The starting design was a 122-residue nanobody (VHH) modelled against Hfq, an RNA-binding protein from Paenibacillus.

Target sequence: MAPTKAELIQDRRLNTLRKNRAICTIIIMNGARIKGTIDAFDKFVVLIRESKSKQYLIYKHAISTIVTDTAVEFDS

Starting design: QVQLQESGGGLVQAGGSLRLSCAASGTTISFKIVGWYRQAPGKEREFVATIFIVGNTEYADSVKGRFTISRDNAKNTVYLQMNSLKPEDTAVYYCAVSEFGYGKSEEDFDYWGQGTQVTVSS

Predicted complex (target, then binder):
Amino acid sequence: MAPTKAELIQDRRLNTLRKNRAICTIIIMNGARIKGTIDAFDKFVVLIRESKSKQYLIYKHAISTIVTDTAVEFDS
Amino acid sequence: QVQLQESGGGLVQAGGSLRLSCAASGTTISFKIVGWYRQAPGKEREFVATIFIVGNTEYADSVKGRFTISRDNAKNTVYLQMNSLKPEDTAVYYCAVSEFGYGKSEEDFDYWGQGTQVTVSS
């Protein structure tokens, strides 16, 4: 299954955040906030690391918002 | 340094089975995308199977129902169980690993193994 244009833009942004080890906050649809850096992602999930000992696996369909703590630019 | 080592290839009669292993070192394969590709002589490398971060799988149409990809995190190894083998399955089989992407294109994978030969005699 090929990704939509919106999915490609989202994946490019996620990869920029991962490559740069940018601190971000993922907000879940239930309102929970998870702050950390992105270790990995695929078409289904994002792995965000809060600390050396704590990593969250978040299903993409449960994500409401991703907030970056620093401005991050990417090329489309 | 990430290294992937395939094993389990060999010569088998049509209708037989083989299980390929892809052992990783220098990284863990848990929570990563792992794929199998194959290349027959004179042909382009083609997608075979992918296992995603949480265990979802996808297969090429030519192997659906015959091949099964699986992951053993404790052994840091991914397997390809190949059943009902056909002569057209003859190829060098490669495993590959990535931390991101959709898992169907060679460009999605960062690290590749050296390959293991599978030969299916008629």

Residues are numbered sequentially along each chain, not by an antibody scheme. All structures and binding effects described here were computed and would need experimental confirmation.

The nanobody sat across the target's D42–F44 loop, the flanking strands and a nearby helix. From CDR1, F31 lay against the target's L47 and L57, and I33 against D42. In CDR2, F52, I53, V54 and N56 covered the loop and strands, while E58 formed a salt bridge with the target's K43. From CDR3, E99 paired with the target's R18 and hydrogen-bonded to the F41 backbone, F100 rested on N15, R18 and F41, and Y102 reached P3, D11 and K43. Each variant was built on, and compared with, the best design so far, termed the working design.

## Variant 1: N56I

In the N56I variant, predicted recognition of the target was intact. Asparagine and isoleucine both lay against the target's F44, suggesting that this CDR2 contact did not depend on a polar amide. The mutation was not retained.

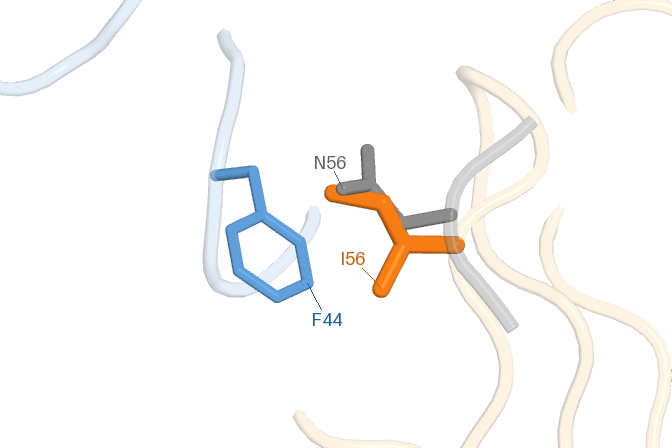
N56I beside the target's F44, with the old side chain in gray, the new one in orange and target residues in blue. Dashes in these pictures mark polar contacts in a single prediction; some don't hold up in repeat predictions, and the text doesn't count them.

## Variant 2: V54G

The V54G variant was predicted to bind about as tightly as the working design. Valine had packed against the target's V45 and L57, whereas glycine only grazed these, D42 and Y59. The binder's K104 also gained contact with the target's M1. Either the valine contributed little or its loss was offset, and V54 was left in place.

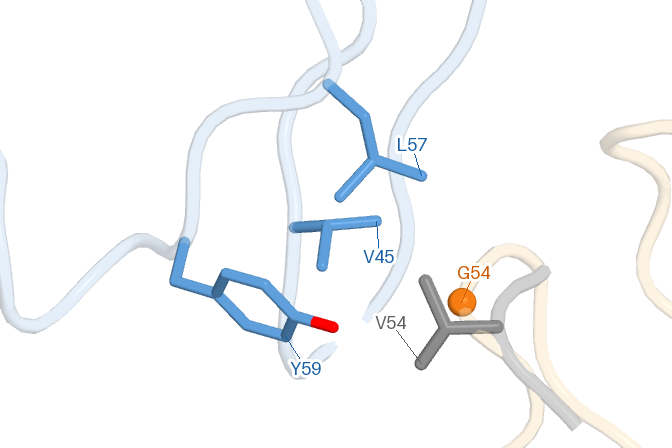
V54G with the target's V45, L57 and Y59.

## Variant 3: F52D

Modelled binding under F52D was severely impaired. The CDR2 phenylalanine had covered the target's D42, K43 and F44, but the aspartate variant could not be placed reliably. Losing the ring and bringing a negative charge near D42 may both have been costly.

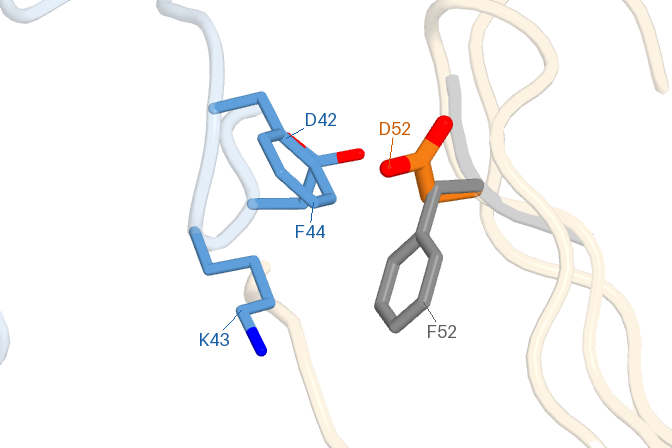
F52D laid onto the earlier design's pose, with the target's D42, K43 and F44.

## Variant 4: F52H

After F52H, the binder was expected to bind more loosely, and its position on the target was uncertain. Histidine is aromatic but smaller and more polar than phenylalanine, so a ring alone appeared insufficient to cover the D42–F44 loop.

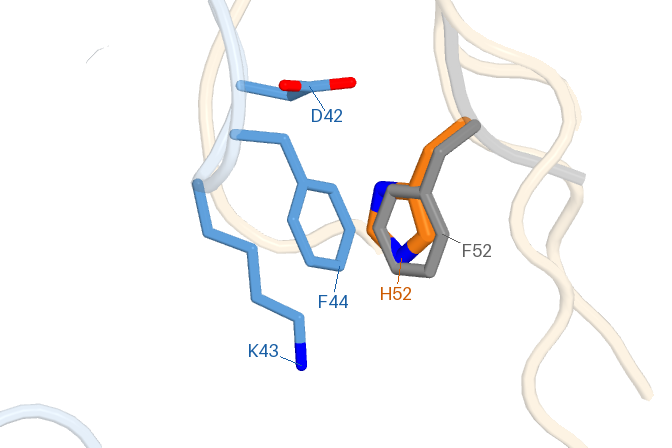
F52H with the target's D42, K43 and F44.

## Variant 5: F52I

Our calculations indicated that F52I disfavored complex formation, again without a dependable binding geometry. Isoleucine preserved hydrophobicity but not the flat face, which suggested that the loop required both. F52 remained.

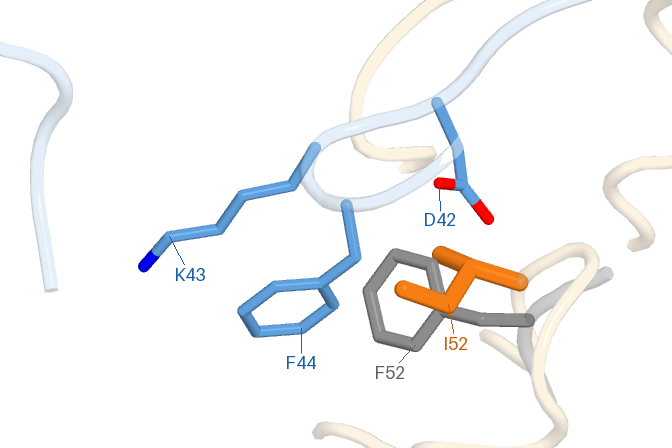
F52I with the target's D42, K43 and F44.

## Variant 6: I53V

The I53V variant was predicted to bind less well and was dropped. Isoleucine had nestled among the target's A40, F41, D42 and V45, with a backbone hydrogen bond to D42. Valine, one carbon shorter, may have underfilled this site, although its placement was too uncertain to tell.

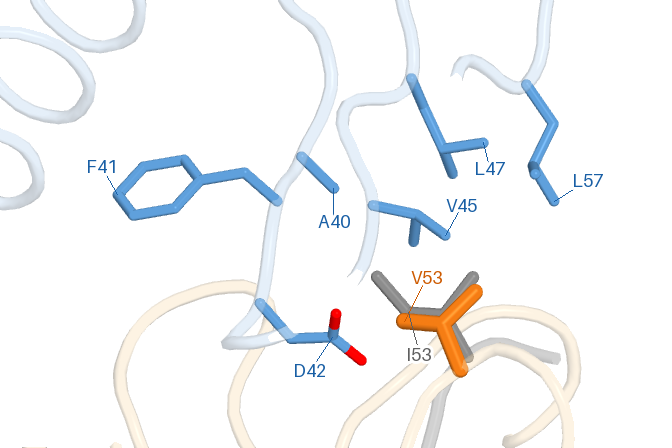
I53V with the target's A40, F41, D42, V45, L47 and L57.

## Variant 7: Y102R

In the Y102R variant, predicted recognition of the target was better. Tyrosine had lain against the target's P3, D11 and K43. Arginine still touched P3 and D11 and added salt bridges to E7 and D11 on the helix. This pairing apparently outweighed the nearby positive charges of the target's K43 and K60, and the variant became the working design.

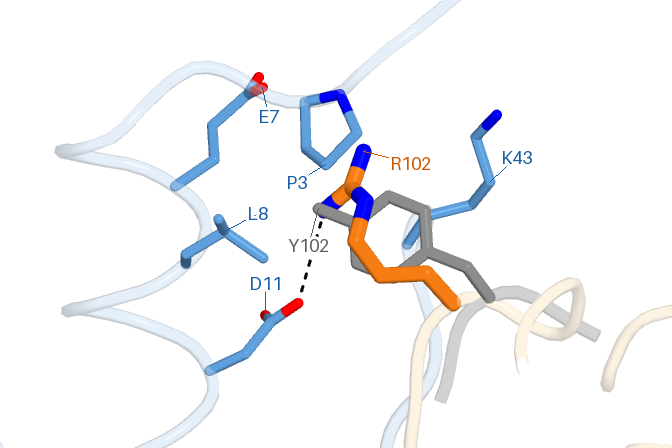
Y102R with the target's P3, E7, L8, D11 and K43.

## Variant 8: I53V and G101Y

The variant combining I53V and G101Y was predicted to bind far less tightly than the working design, and no reliable complex emerged. I53 had packed around the target's F41, and G101 in CDR3 had hydrogen-bonded to that residue's backbone, where a tyrosine might be hard to accommodate. Because I53V had already been unfavorable alone, the loss could not be assigned solely to G101Y. Neither was kept.

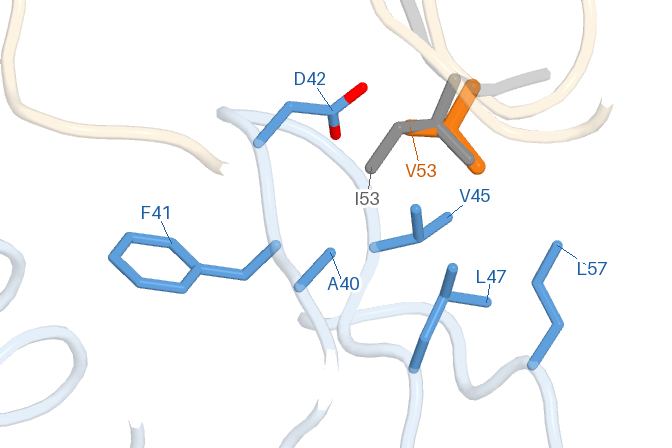
I53V, one of the paired mutations, with the target's A40, F41, D42, V45, L47 and L57.

## Variant 9: E99T

Modelled binding under E99T was improved. Threonine gave up the glutamate's salt bridge with the target's R18, but kept the backbone hydrogen bond to F41 and packed against A40. Elsewhere, the binder's E58 lost its packing against K43. A compact, neutral residue may have suited this strand, which also carries the acidic D39, better than a long, charged one. E99T was carried forward.

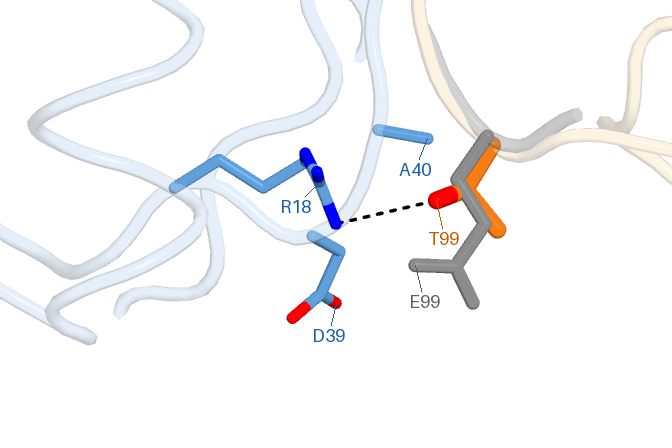
E99T with the target's R18, D39 and A40.

## Variant 10: G101R

After G101R, the binder was expected to bind much more loosely. The backbone hydrogen bond to the target's F41 persisted, while the binder's V54 gained contact with Y59 and R102 lay farther from K60. These changes did not explain the loss. Glycine may have permitted a loop conformation or close approach that bulky residues hinder, and it was retained.

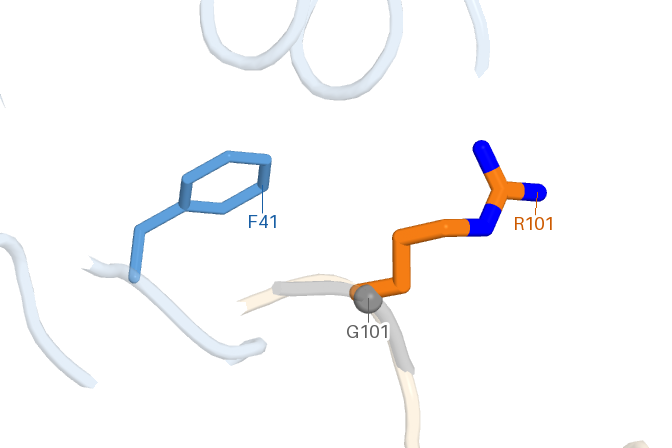
G101R with the target's F41.

## Variant 11: F100M

Our calculations indicated that F100M strongly disfavored complex formation. The CDR3 phenylalanine had spanned the target's N15, R18 and F41, whereas methionine reached N15 and F41 but not R18. A flexible chain was probably a poor substitute for a ring that could lie against both an arginine and another aromatic residue.

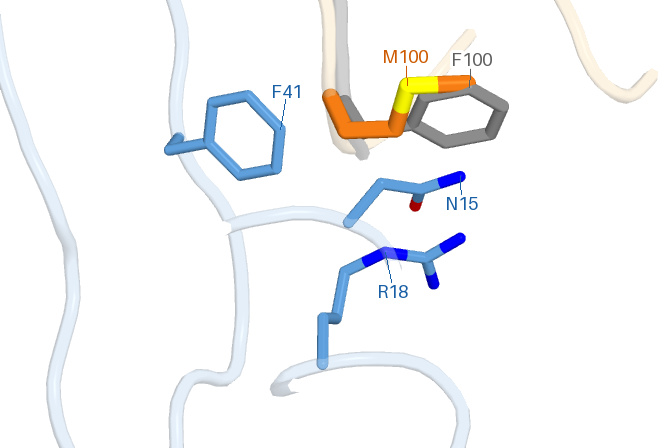
F100M with the target's N15, R18 and F41.

## Variant 12: F100I

The F100I variant was predicted to bind far worse and was discarded. Isoleucine kept the target's R18 and F41 but lost N15, and the binder's T99 no longer touched A40. Neither aliphatic replacement bridged the whole site, suggesting that the breadth of F100 mattered.

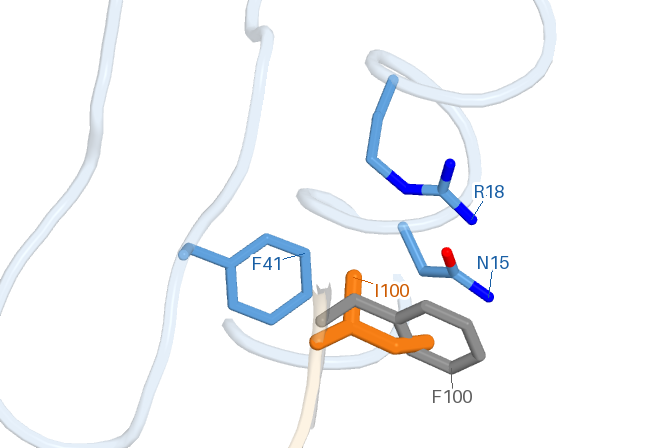
F100I with the target's N15, R18 and F41.

## Variant 13: R102Y

In the R102Y variant, predicted recognition of the target was poorer. Restoring tyrosine recovered packing against the target's P3, D11 and K43 and removed the close like charges, but sacrificed the salt bridge to D11. Arginine was thus preferred with either glutamate or threonine at binder position 99, and it stayed.

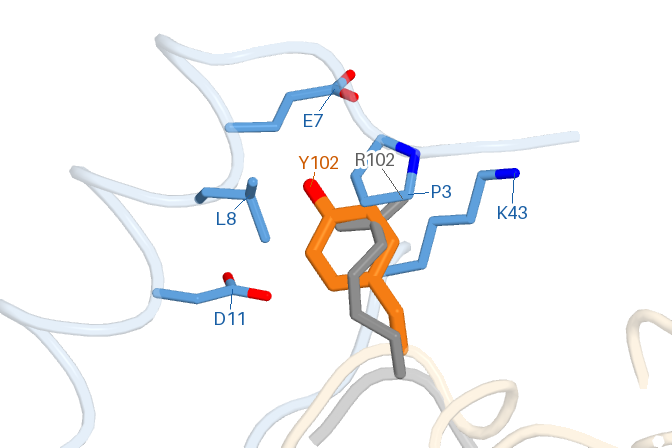
R102Y with the target's P3, E7, L8, D11 and K43.

## Variant 14: I53R and N56Q

The variant carrying I53R and N56Q was predicted to bind far less tightly than the working design. R53 kept the backbone hydrogen bond to the target's D42 and touched D42, V45 and L47, but lost A40 and F41. Q56 still lay against F44. Elsewhere, the binder's F31 lost L47, T99 lost both A40 and its hydrogen bond to F41, and R102 gained contact with F41. A long, charged residue in the largely hydrophobic site at position 53 was the likelier cause, but neither mutation was examined alone. Both were discarded.

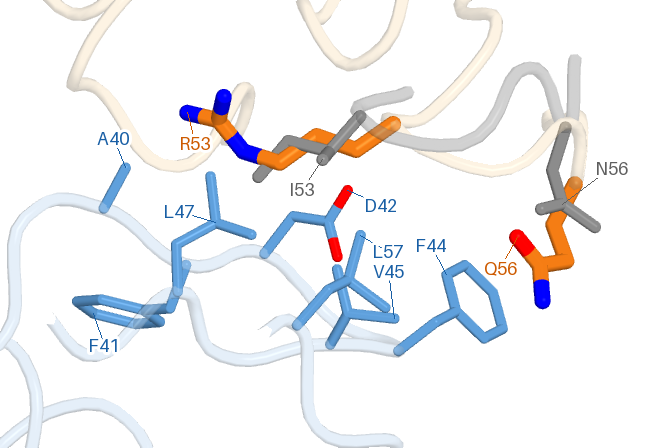
I53R and N56Q with the target's A40, F41, D42, F44, V45, L47 and L57.

## Variant 15: N56Y

Modelled binding under N56Y was preserved. Tyrosine met the target's F44 as asparagine had, and the binder's E58 regained packing against K43. The added ring offered no evident advantage, so the working design was unchanged.

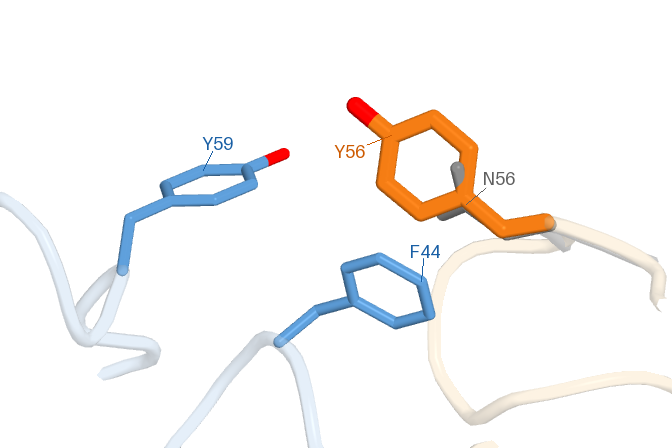
N56Y with the target's F44 and Y59.

## Variant 16: F52E

After F52E, the binder was expected to bind much more loosely and could not be positioned with confidence. As with aspartate, an acid replaced the ring that had covered the target's D42–F44 loop. Both acids fared worse than histidine or isoleucine had, albeit in different backgrounds for glutamate, consistent with repulsion by D42 despite the adjacent K43.

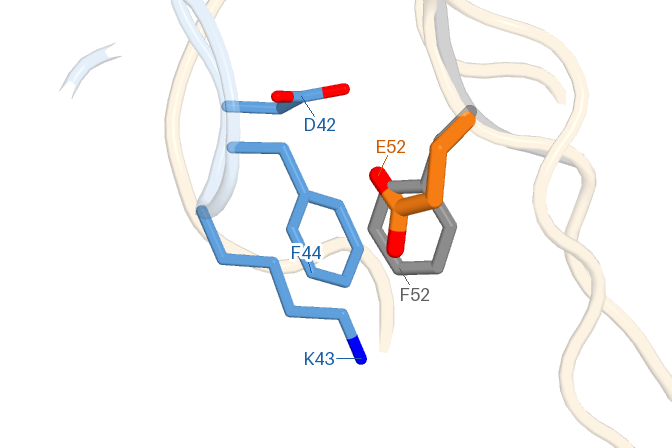
F52E with the target's D42, K43 and F44.

## Variant 17: F31R and D110E

Our calculations indicated that F31R and D110E together favored complex formation. In CDR1, arginine kept the phenylalanine's contact with the target's L47 but not with L57. In CDR3, D110 had made no persistent contact, and the longer glutamate just brushed the target's R18. The binder's I53 also lost contact with A40. These contacts did not clearly account for the gain, and neither mutation could be credited individually. Both entered the working design.

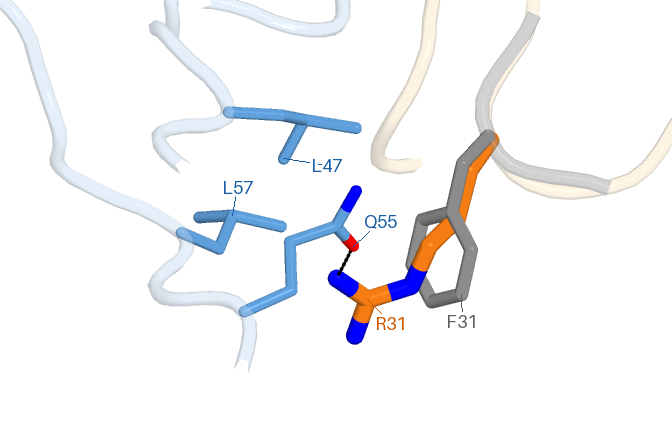
F31R, one of the paired mutations, with the target's L47, Q55 and L57.

## Variant 18: N56P

The N56P variant brought neither gain nor loss in predicted binding and was not adopted. Proline also rested against the target's F44. Tolerance of a residue that restricts the backbone and lacks an amide hydrogen reinforced the view that this position was permissive.

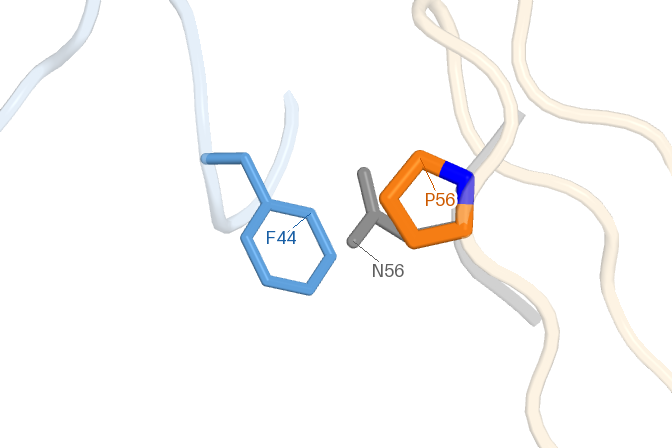
N56P with the target's F44.

## Variant 19: I53V

In the I53V variant, now built on the updated working design, predicted recognition was again poorer. Valine retained the backbone hydrogen bond to the target's D42 and packing against D42 and V45, but lost the isoleucine's contacts with F41 and L47. The binder's T99 lost A40, while V54 gained Y59. This supported the earlier inference that valine underfilled the site, and I53 was kept.

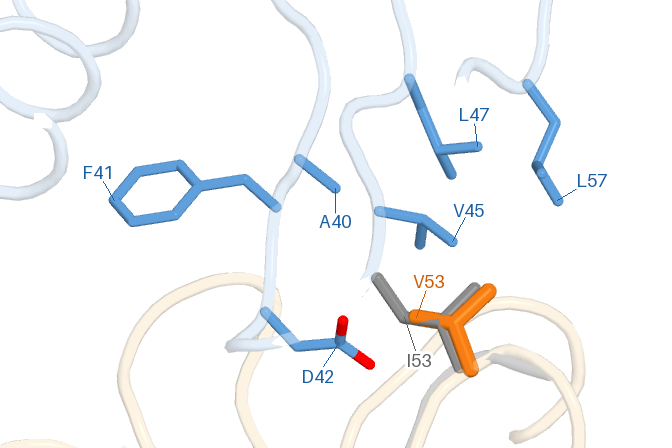
I53V with the target's A40, F41, D42, V45, L47 and L57.

## The final design and the target's preferences

The best design overall was variant 17, which carried F31R, E99T, Y102R and D110E. It was predicted to bind far better than the starting design, with a confidently modelled interface.

Final design: QVQLQESGGGLVQAGGSLRLSCAASGTTISRKIVGWYRQAPGKEREFVATIFIVGNTEYADSVKGRFTISRDNAKNTVYLQMNSLKPEDTAVYYCAVSTFGRGKSEEDFEYWGQGTQVTVSS

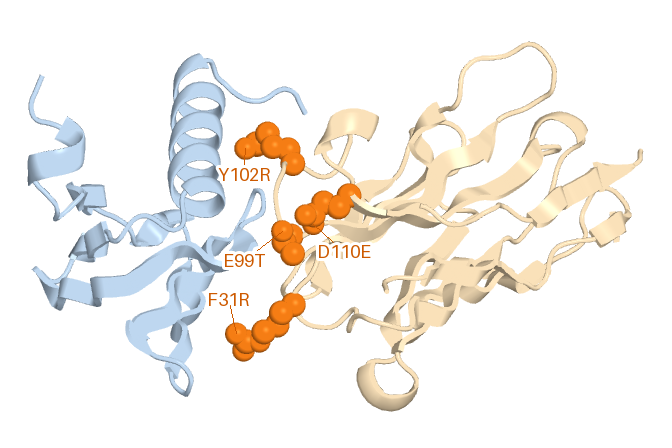
The final complex, with the target in pale blue, the binder in pale orange and side chains that differ from the start as orange spheres.

The predictions favored a binder centred on the target's F41 and adjoining loop. F52 supplied a flat, hydrophobic ring over D42–F44, I53 filled the space beside F41, V45 and L47, and F100 spanned N15, R18 and F41. Backbone hydrogen bonds, from binder residues 99 and 101 to F41 and from 53 to D42, accompanied this packing. Around this core, the calculations preferred glycine at 101, a compact threonine over glutamate at 99, and arginine at 102 facing the target's D11. R31 and E110 were supported only as a pair. Position 56 accepted varied side chains and position 54 tolerated glycine, without predicted gain, while the contacts of I33 and E58 went untested.

The predictions argued against replacing either core phenylalanine, especially with an acid at 52 or an aliphatic residue at 100. They also disfavored shortening I53, placing bulk at 101 and, less certainly, introducing a long, charged side chain at 53.